Student: The target is 3-methyl-2-oxobutanoate hydroxymethyltransferase from Siphonobacter: MKKIVLTSVLGLSIFSVQAQQTEESAIRAVVDRLFEGMAKKDTNLVRSVFHPSARLQSAFVNRQGQPLLLSQSIDAFVKAIGSIPSDTNIEERLTSCEIRVDDRLATAWAFYEFYANKESSHKGVDAFQFYKTDQGWKIIQLSDTRRK

The starting minibinder is: GVDEEELNRAKAELYDRLRDSGYIFSFMDLAIVYGLQGIVKAIRSGKPADFSVMYELFPQLSDEAKKAILDFLERFKGKSKIAKELYEKLKAQ

Predicted starting complex, target first:
Amino acid sequence: MKKIVLTSVLGLSIFSVQAQQTEESAIRAVVDRLFEGMAKKDTNLVRSVFHPSARLQSAFVNRQGQPLLLSQSIDAFVKAIGSIPSDTNIEERLTSCEIRVDDRLATAWAFYEFYANKESSHKGVDAFQFYKTDQGWKIIQLSDTRRK
Amino acid sequence: GVDEEELNRAKAELYDRLRDSGYIFSFMDLAIVYGLQGIVKAIRSGKPADFSVMYELFPQLSDEAKKAILDFLERFKGKSKIAKELYEKLKAQ
């Protein structure tokens, strides 16, 4: 009796861990598709990873010590990506990515380094929120920090 | 008309002032660059461009960045109807 119950509990725990890792992998694929779209300047790919309601924000301190928060629409961001000259390389790389999932909501806290023309430009944190739609996970918020 | 060398120098000075104001050209700042490119393109061509991104972002910029953009437009408002109209619209908030 007790061995059967303990075995059943361990089996459920294993399935729960596998389900969590499957969702984390799907969410990481969304982030990877964003960075691929940016690097290729593929505006359809970039737009596709965002929920229509998504917002983009940057939180930083300027050289005068003033705190600033810049908010932009997905449309503004996508237009900007599409305007990058073909001879300009951009690439974002993650050095770490911590994903948490609860039902149809997820977050990622990701340390990034941004490269322009193959030289390190800046780094910071990308703070993502995701919502699981019928077509899969979409970004609903992306906020970043930046530093040298 | 608008002198091309003057426009290019003014654009370079504007970009330097925005960088000094803390707008490092990260992927999040690319929308600011897009908006500025649209303004420069419209002044150069005398034809309207997509100003929607600049209208979205300008109210959110630091006072230094707003001044830099307005100074740039003011430099050309006597030479470009587009620069004059943009200057007045952005100055009015």

All structures and outcomes here are computed predictions, untested by experiment.

What would you expect from E56F, L61Y and E64L in the binder?

Tutor: Expect much weaker binding. In the starting design, E56 hydrogen-bonds to the target's S73, including its backbone, while binder residues L61 and E64 only graze the target. The mutant cannot be placed reliably, so its contacts are unknown. The start remains the current lead.

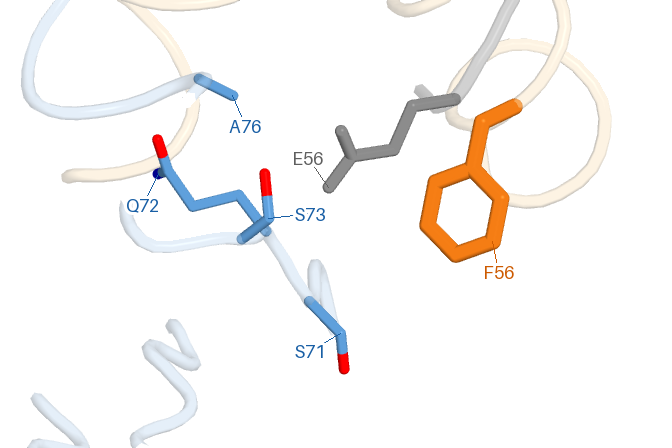
E56F is overlaid on the earlier pose near target S71, Q72, S73 and A76, with the old side chain gray, the new one orange and target residues blue. Dashes in these pictures mark polar contacts in a single prediction; a bond that most other predictions lack is treated as absent in the text.

Student: How would you characterise E56S alone?

Tutor: Predicted binding is severely impaired, so the mutation is dropped. Again there is no trustworthy pose. Serine can hydrogen-bond, but it is uncharged and probably too short to reach the target's S73 as glutamate does.

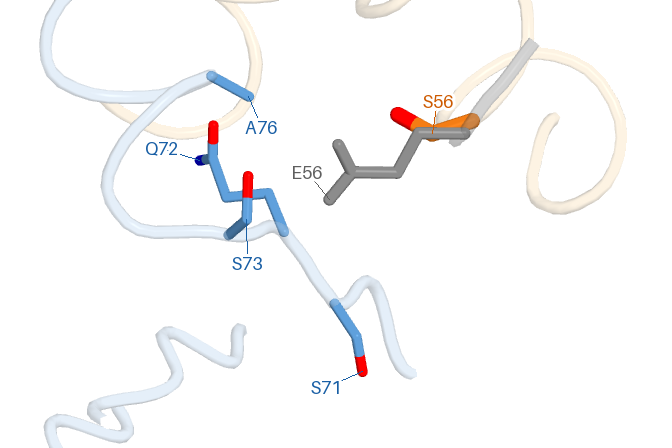
E56S is shown with target S71, Q72, S73 and A76.

Student: Assume F27W and E64K are introduced. Is binding predicted to drop?

Tutor: No, it is predicted to stay about level, and the current lead stands. In the binder's second helix, F27 nestles against target M38, F77, F114 and L142. Tryptophan keeps F77 and F114 and trades the others for packing and a hydrogen bond with H122, perhaps an even exchange. The binder's K64 makes no lasting contact.

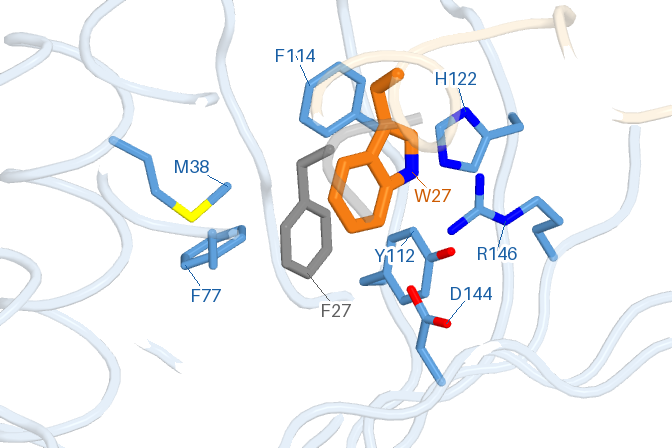
F27W is shown among target M38, F77, F114 and H122.

Student: What would you expect from S21E with G38Q?

Tutor: Expect stronger binding, making this the current lead. S21, in the binder's first helix, only brushes target N62 and Q64, whereas the longer glutamate hydrogen-bonds to both. The backbone of binder G22 also gains a hydrogen bond to target R146. The new Q38 has no stable partner on the target, so S21E is the likelier contributor, though neither mutation is tested alone.

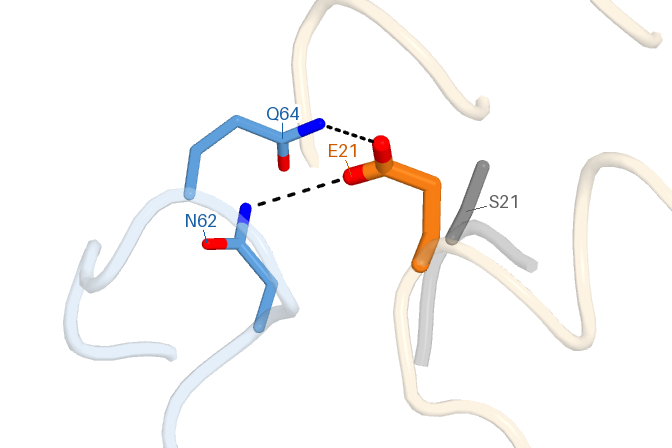
S21E is shown beside target N62 and Q64.

Student: Characterise the outcome of V53M with L61H.

Tutor: Modelled binding is greatly impaired, and neither is kept. V53, in the binder's third helix, rests on target A76. Methionine extends to target K79 too, while binder S52 loses its hydrogen bond to that lysine, which may reflect crowding. Binder H61 skims target L70 much as leucine does, but binder I32 loses its packing there.

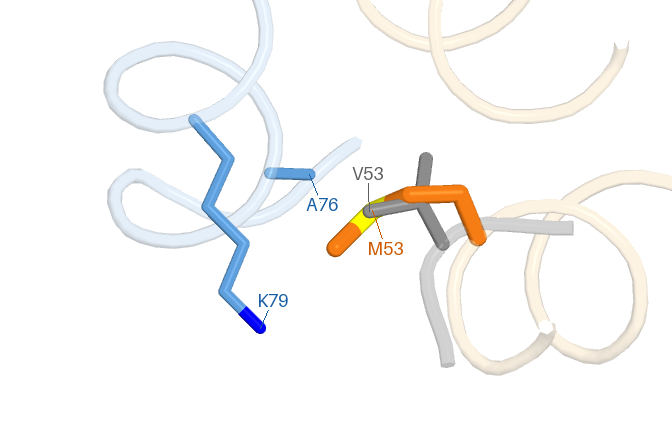
V53M is shown with target A76 and K79.

Student: Suppose E21Y, D29Q and E56Y go in. Does predicted binding fall?

Tutor: Yes, it is predicted to fall sharply, so the current lead holds. Binder Y21 lies against target Q64 without the glutamate's hydrogen bonds. Q29 gives up a salt bridge to target R146 and touches F60 and L70 instead. Binder Y56 exchanges hydrogen bonds to target S73 for packing against S71 and Q72. Packing seems a poor substitute for these polar pairings.

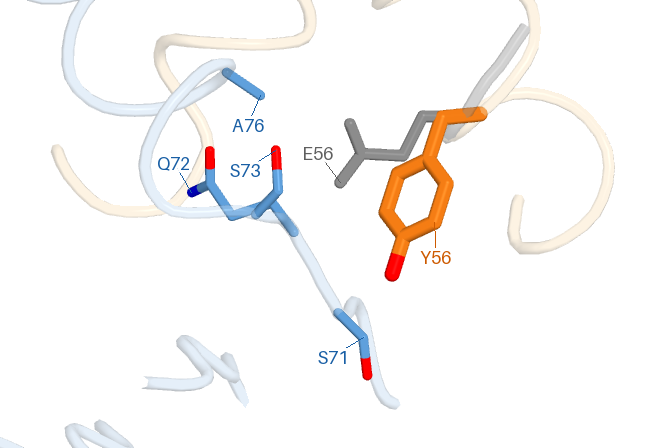
E56Y is shown near target S71, Q72 and S73.

Student: What should I expect from M28R?

Tutor: Expect roughly unchanged binding, so methionine stays. In the binder's second helix, M28 lies across target strand residues L56, Q57 and S58, with a backbone hydrogen bond to Q72. Arginine instead forms salt bridges with target E92, D126 and D144, while binder F27 leaves target M38 and F77. Satisfying the acidic patch plausibly just offsets the lost packing.

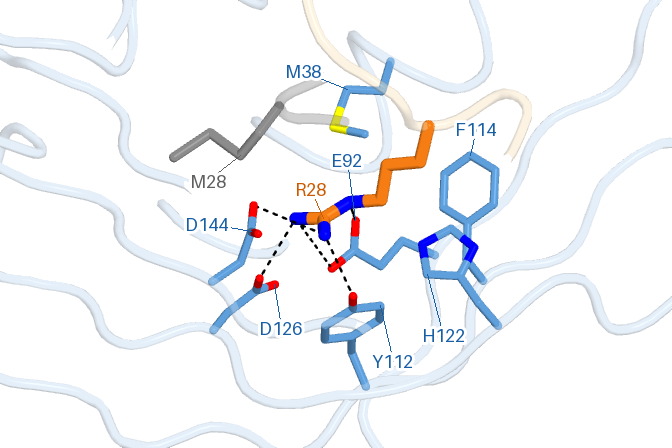
M28R is shown near target E92, D126 and D144, with the old binder overlaid on the new pose.

Student: How would you characterise F27N, Y34L and D50E together?

Tutor: Predicted binding is badly impaired, and the design is set aside. Binder N27 loses the ring's contacts with target M38, F77, F114 and their neighbours, probably being too small and polar. Binder E50 keeps its charge but loses the salt bridge to target K79. Binder L34 still touches target K79, A80 and S83. The damage cannot be pinned on one mutation.

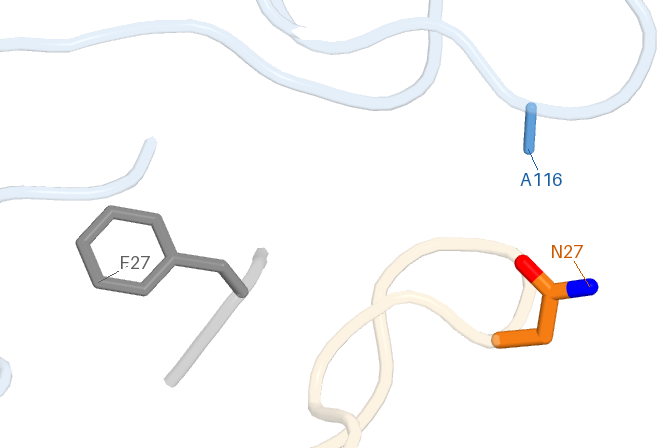
F27N is shown with target A116, with the old binder superimposed on the new pose.

Student: Assume Y23E and Q60K are made. Is a drop predicted?

Tutor: Yes, a large one, so neither carries forward. The binder's loop residue Y23 leans on target F60, which glutamate hardly reaches. In the third helix, binder Q60 touches target L70 and hydrogen-bonds to the S71 backbone, while lysine retains only packing against S71. Charged groups may be ill suited to the nonpolar surface around target F60 and L70.

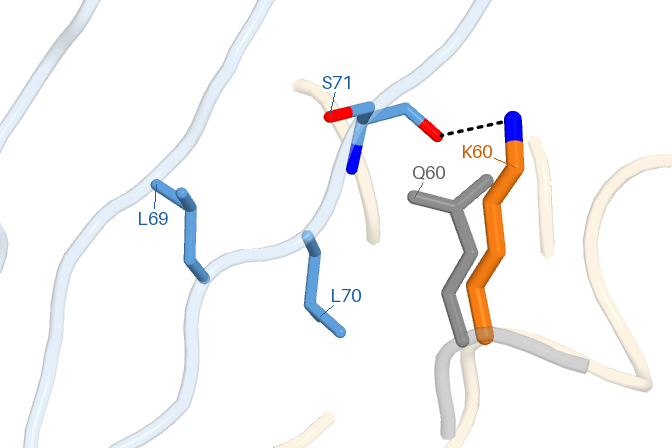
Q60K is shown alongside target L69, L70 and S71.

Student: What would you expect with E21K, M28F and Y34L?

Tutor: Expect far weaker binding, leaving the current lead in place. Binder K21 loses the hydrogen bonds to target N62 and Q64. F28 abandons methionine's contacts and meets target D144, perhaps because a rigid ring cannot fit like a flexible chain. Binder L34 keeps tyrosine's partners, though that does not prove it harmless.

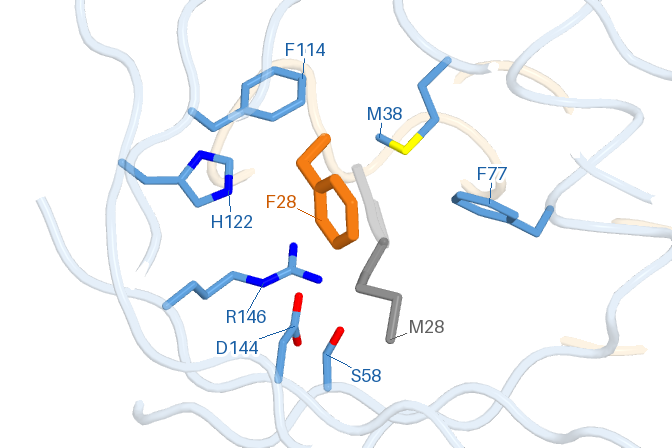
M28F is shown near target S58, F77 and D144, with the old binder laid over the new pose.

Student: Characterise D50N on its own.

Tutor: Computed binding is impaired, so aspartate stays in this binder loop. Asparagine is similar in size but neutral. The salt bridge to target K79 fades to a glancing contact, and binder S52 loses its hydrogen bond to the same lysine. That suggests the charge itself matters.

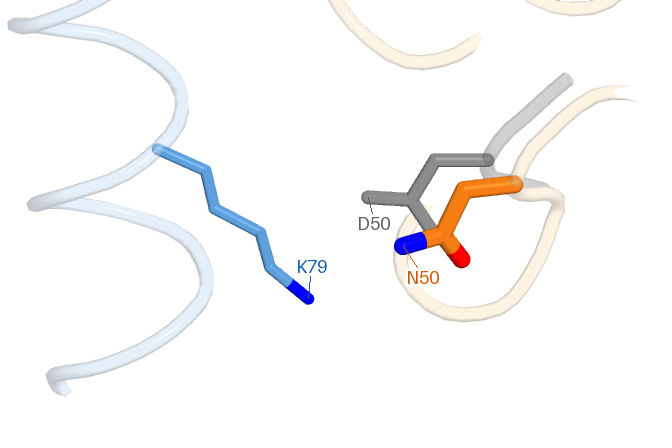
D50N is shown beside target K79.

Student: If G22I and A31M are introduced, is binding predicted to drop?

Tutor: Yes, it is predicted to drop steeply, and both are discarded. Binder I22 lacks glycine's backbone hydrogen bond to target R146, and neighbouring binder E21 loses its hydrogen bonds. Where the binder's small A31 touches target A76, methionine also reaches Q72, which loses its bond to the backbone of binder M28. Extra bulk at either site may shift the binder.

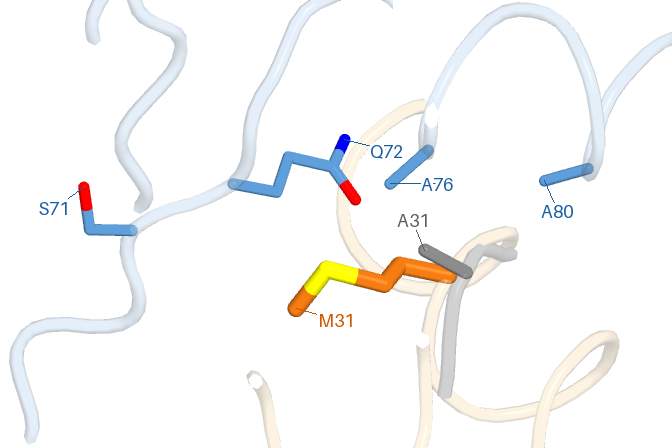
A31M is shown with target Q72, A76 and A80.

Student: What would you expect from I24T, F25L and F27H?

Tutor: Expect stronger binding, and this design becomes the current lead. Binder H27 gives up target M38, F77 and L142, but hydrogen-bonds to E92 and H122 and sits against Y112 and F114. A polar ring seems to suit this partly aromatic, partly polar site. In the preceding loop, T24 touches target H122 and R146, where isoleucine has no steady hold, while binder L25 loses a backbone hydrogen bond to target H122. No single mutation can claim the gain.

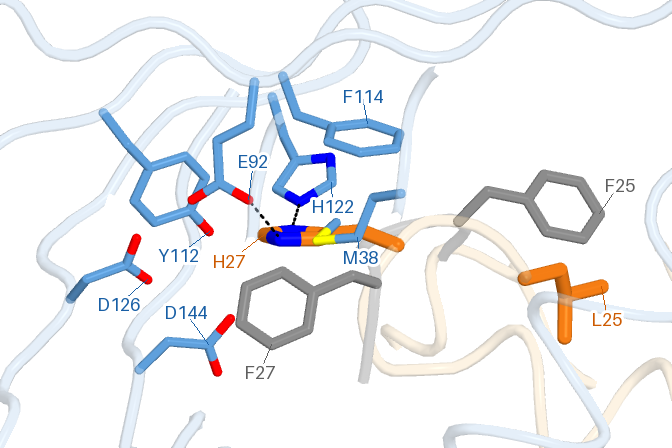
F27H and F25L are shown with target E92, Y112, F114 and H122.

Student: How would you characterise L25E?

Tutor: Predicted binding improves, so it joins the current lead. Leucine makes no persistent contact, whereas glutamate forms a salt bridge with target R63, a natural partner for an acid. Binder S26 also gains a hydrogen bond to target H122. These gains apparently outweigh binder R19 coming near the similarly charged R63.

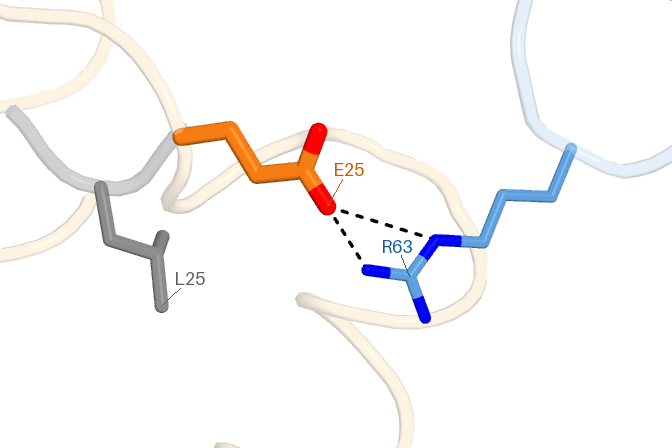
L25E is shown with target R63.

Student: Assume V53D is introduced. Does predicted binding drop?

Tutor: Yes, it is predicted to drop a long way, so valine stays. Aspartate still touches target A76 and gains a salt bridge with K79, but it sits near the target's negative D75. Binder D50 and E25 also lose their salt bridges. The new acid probably suffers repulsion and competes with D50 for the lysine.

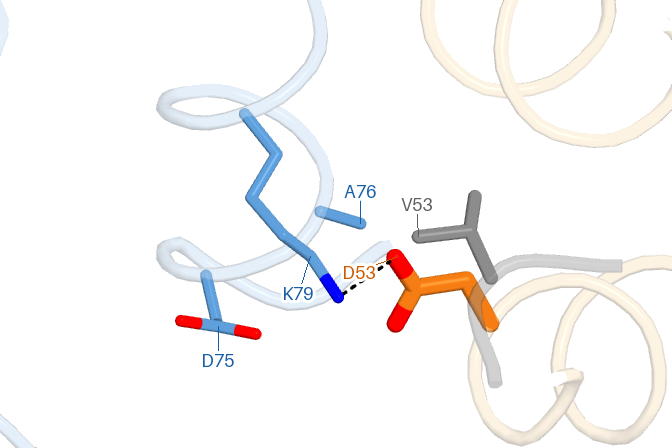
V53D is shown among target D75, A76 and K79.

Student: What would you expect from M28H?

Tutor: Expect weaker binding, so it is not adopted. Histidine keeps the backbone hydrogen bond to target Q72 and adds a hydrogen bond to D144, but loses contact with L56, Q57 and S58. The new bond seemingly cannot repay the lost packing.

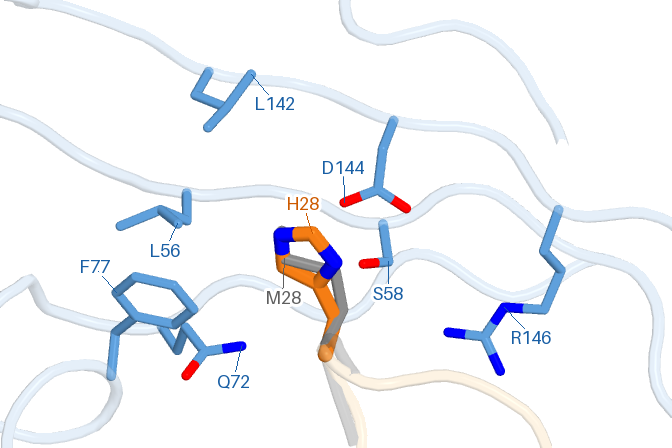
M28H is shown near target L56, S58, Q72 and D144.

Student: Which design ranks best overall?

Tutor: The one carrying S21E, I24T, F25E, F27H and G38Q relative to the start. It is predicted to bind far better, with a confidently modelled interface: GVDEEELNRAKAELYDRLRDEGYTESHMDLAIVYGLQQIVKAIRSGKPADFSVMYELFPQLSDEAKKAILDFLERFKGKSKIAKELYEKLKAQ

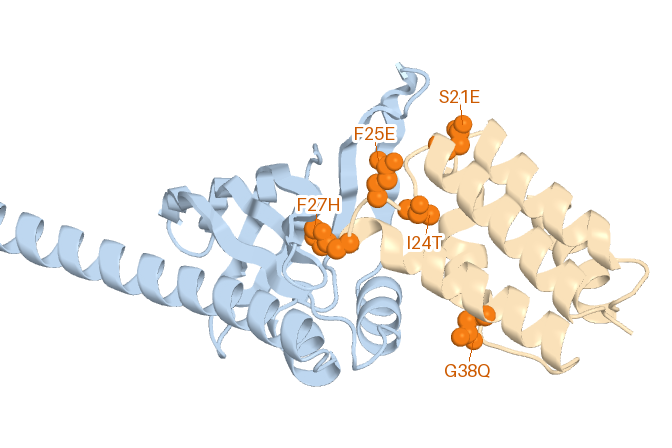
The final complex shows the target in pale blue, the binder in pale orange and side chains that differ from the start as orange spheres.

Student: So what does this target want from a binder?

Tutor: The predictions favor a snug centre bordered by acids. Centrally, they favor a ring at binder position 27, with histidine able to bond to target E92 and H122, and methionine at 28 along the target strand, although arginine does about as well through different contacts. Around these, they favor E21 by target N62, E25 by target R63, D50 by target K79 and E56 by target S73. The best design also keeps G22, Y23, D29, A31, Y34 and Q60, though these are only varied alongside other mutations.

The predictions argue against shortening E56, neutralising D50 or putting rings at 28, and, less directly, against adding bulk at 31 or 53, opposite target A76. Acids need the right neighbours too: at 53, near target D75, the predictions favor a small, nonpolar valine.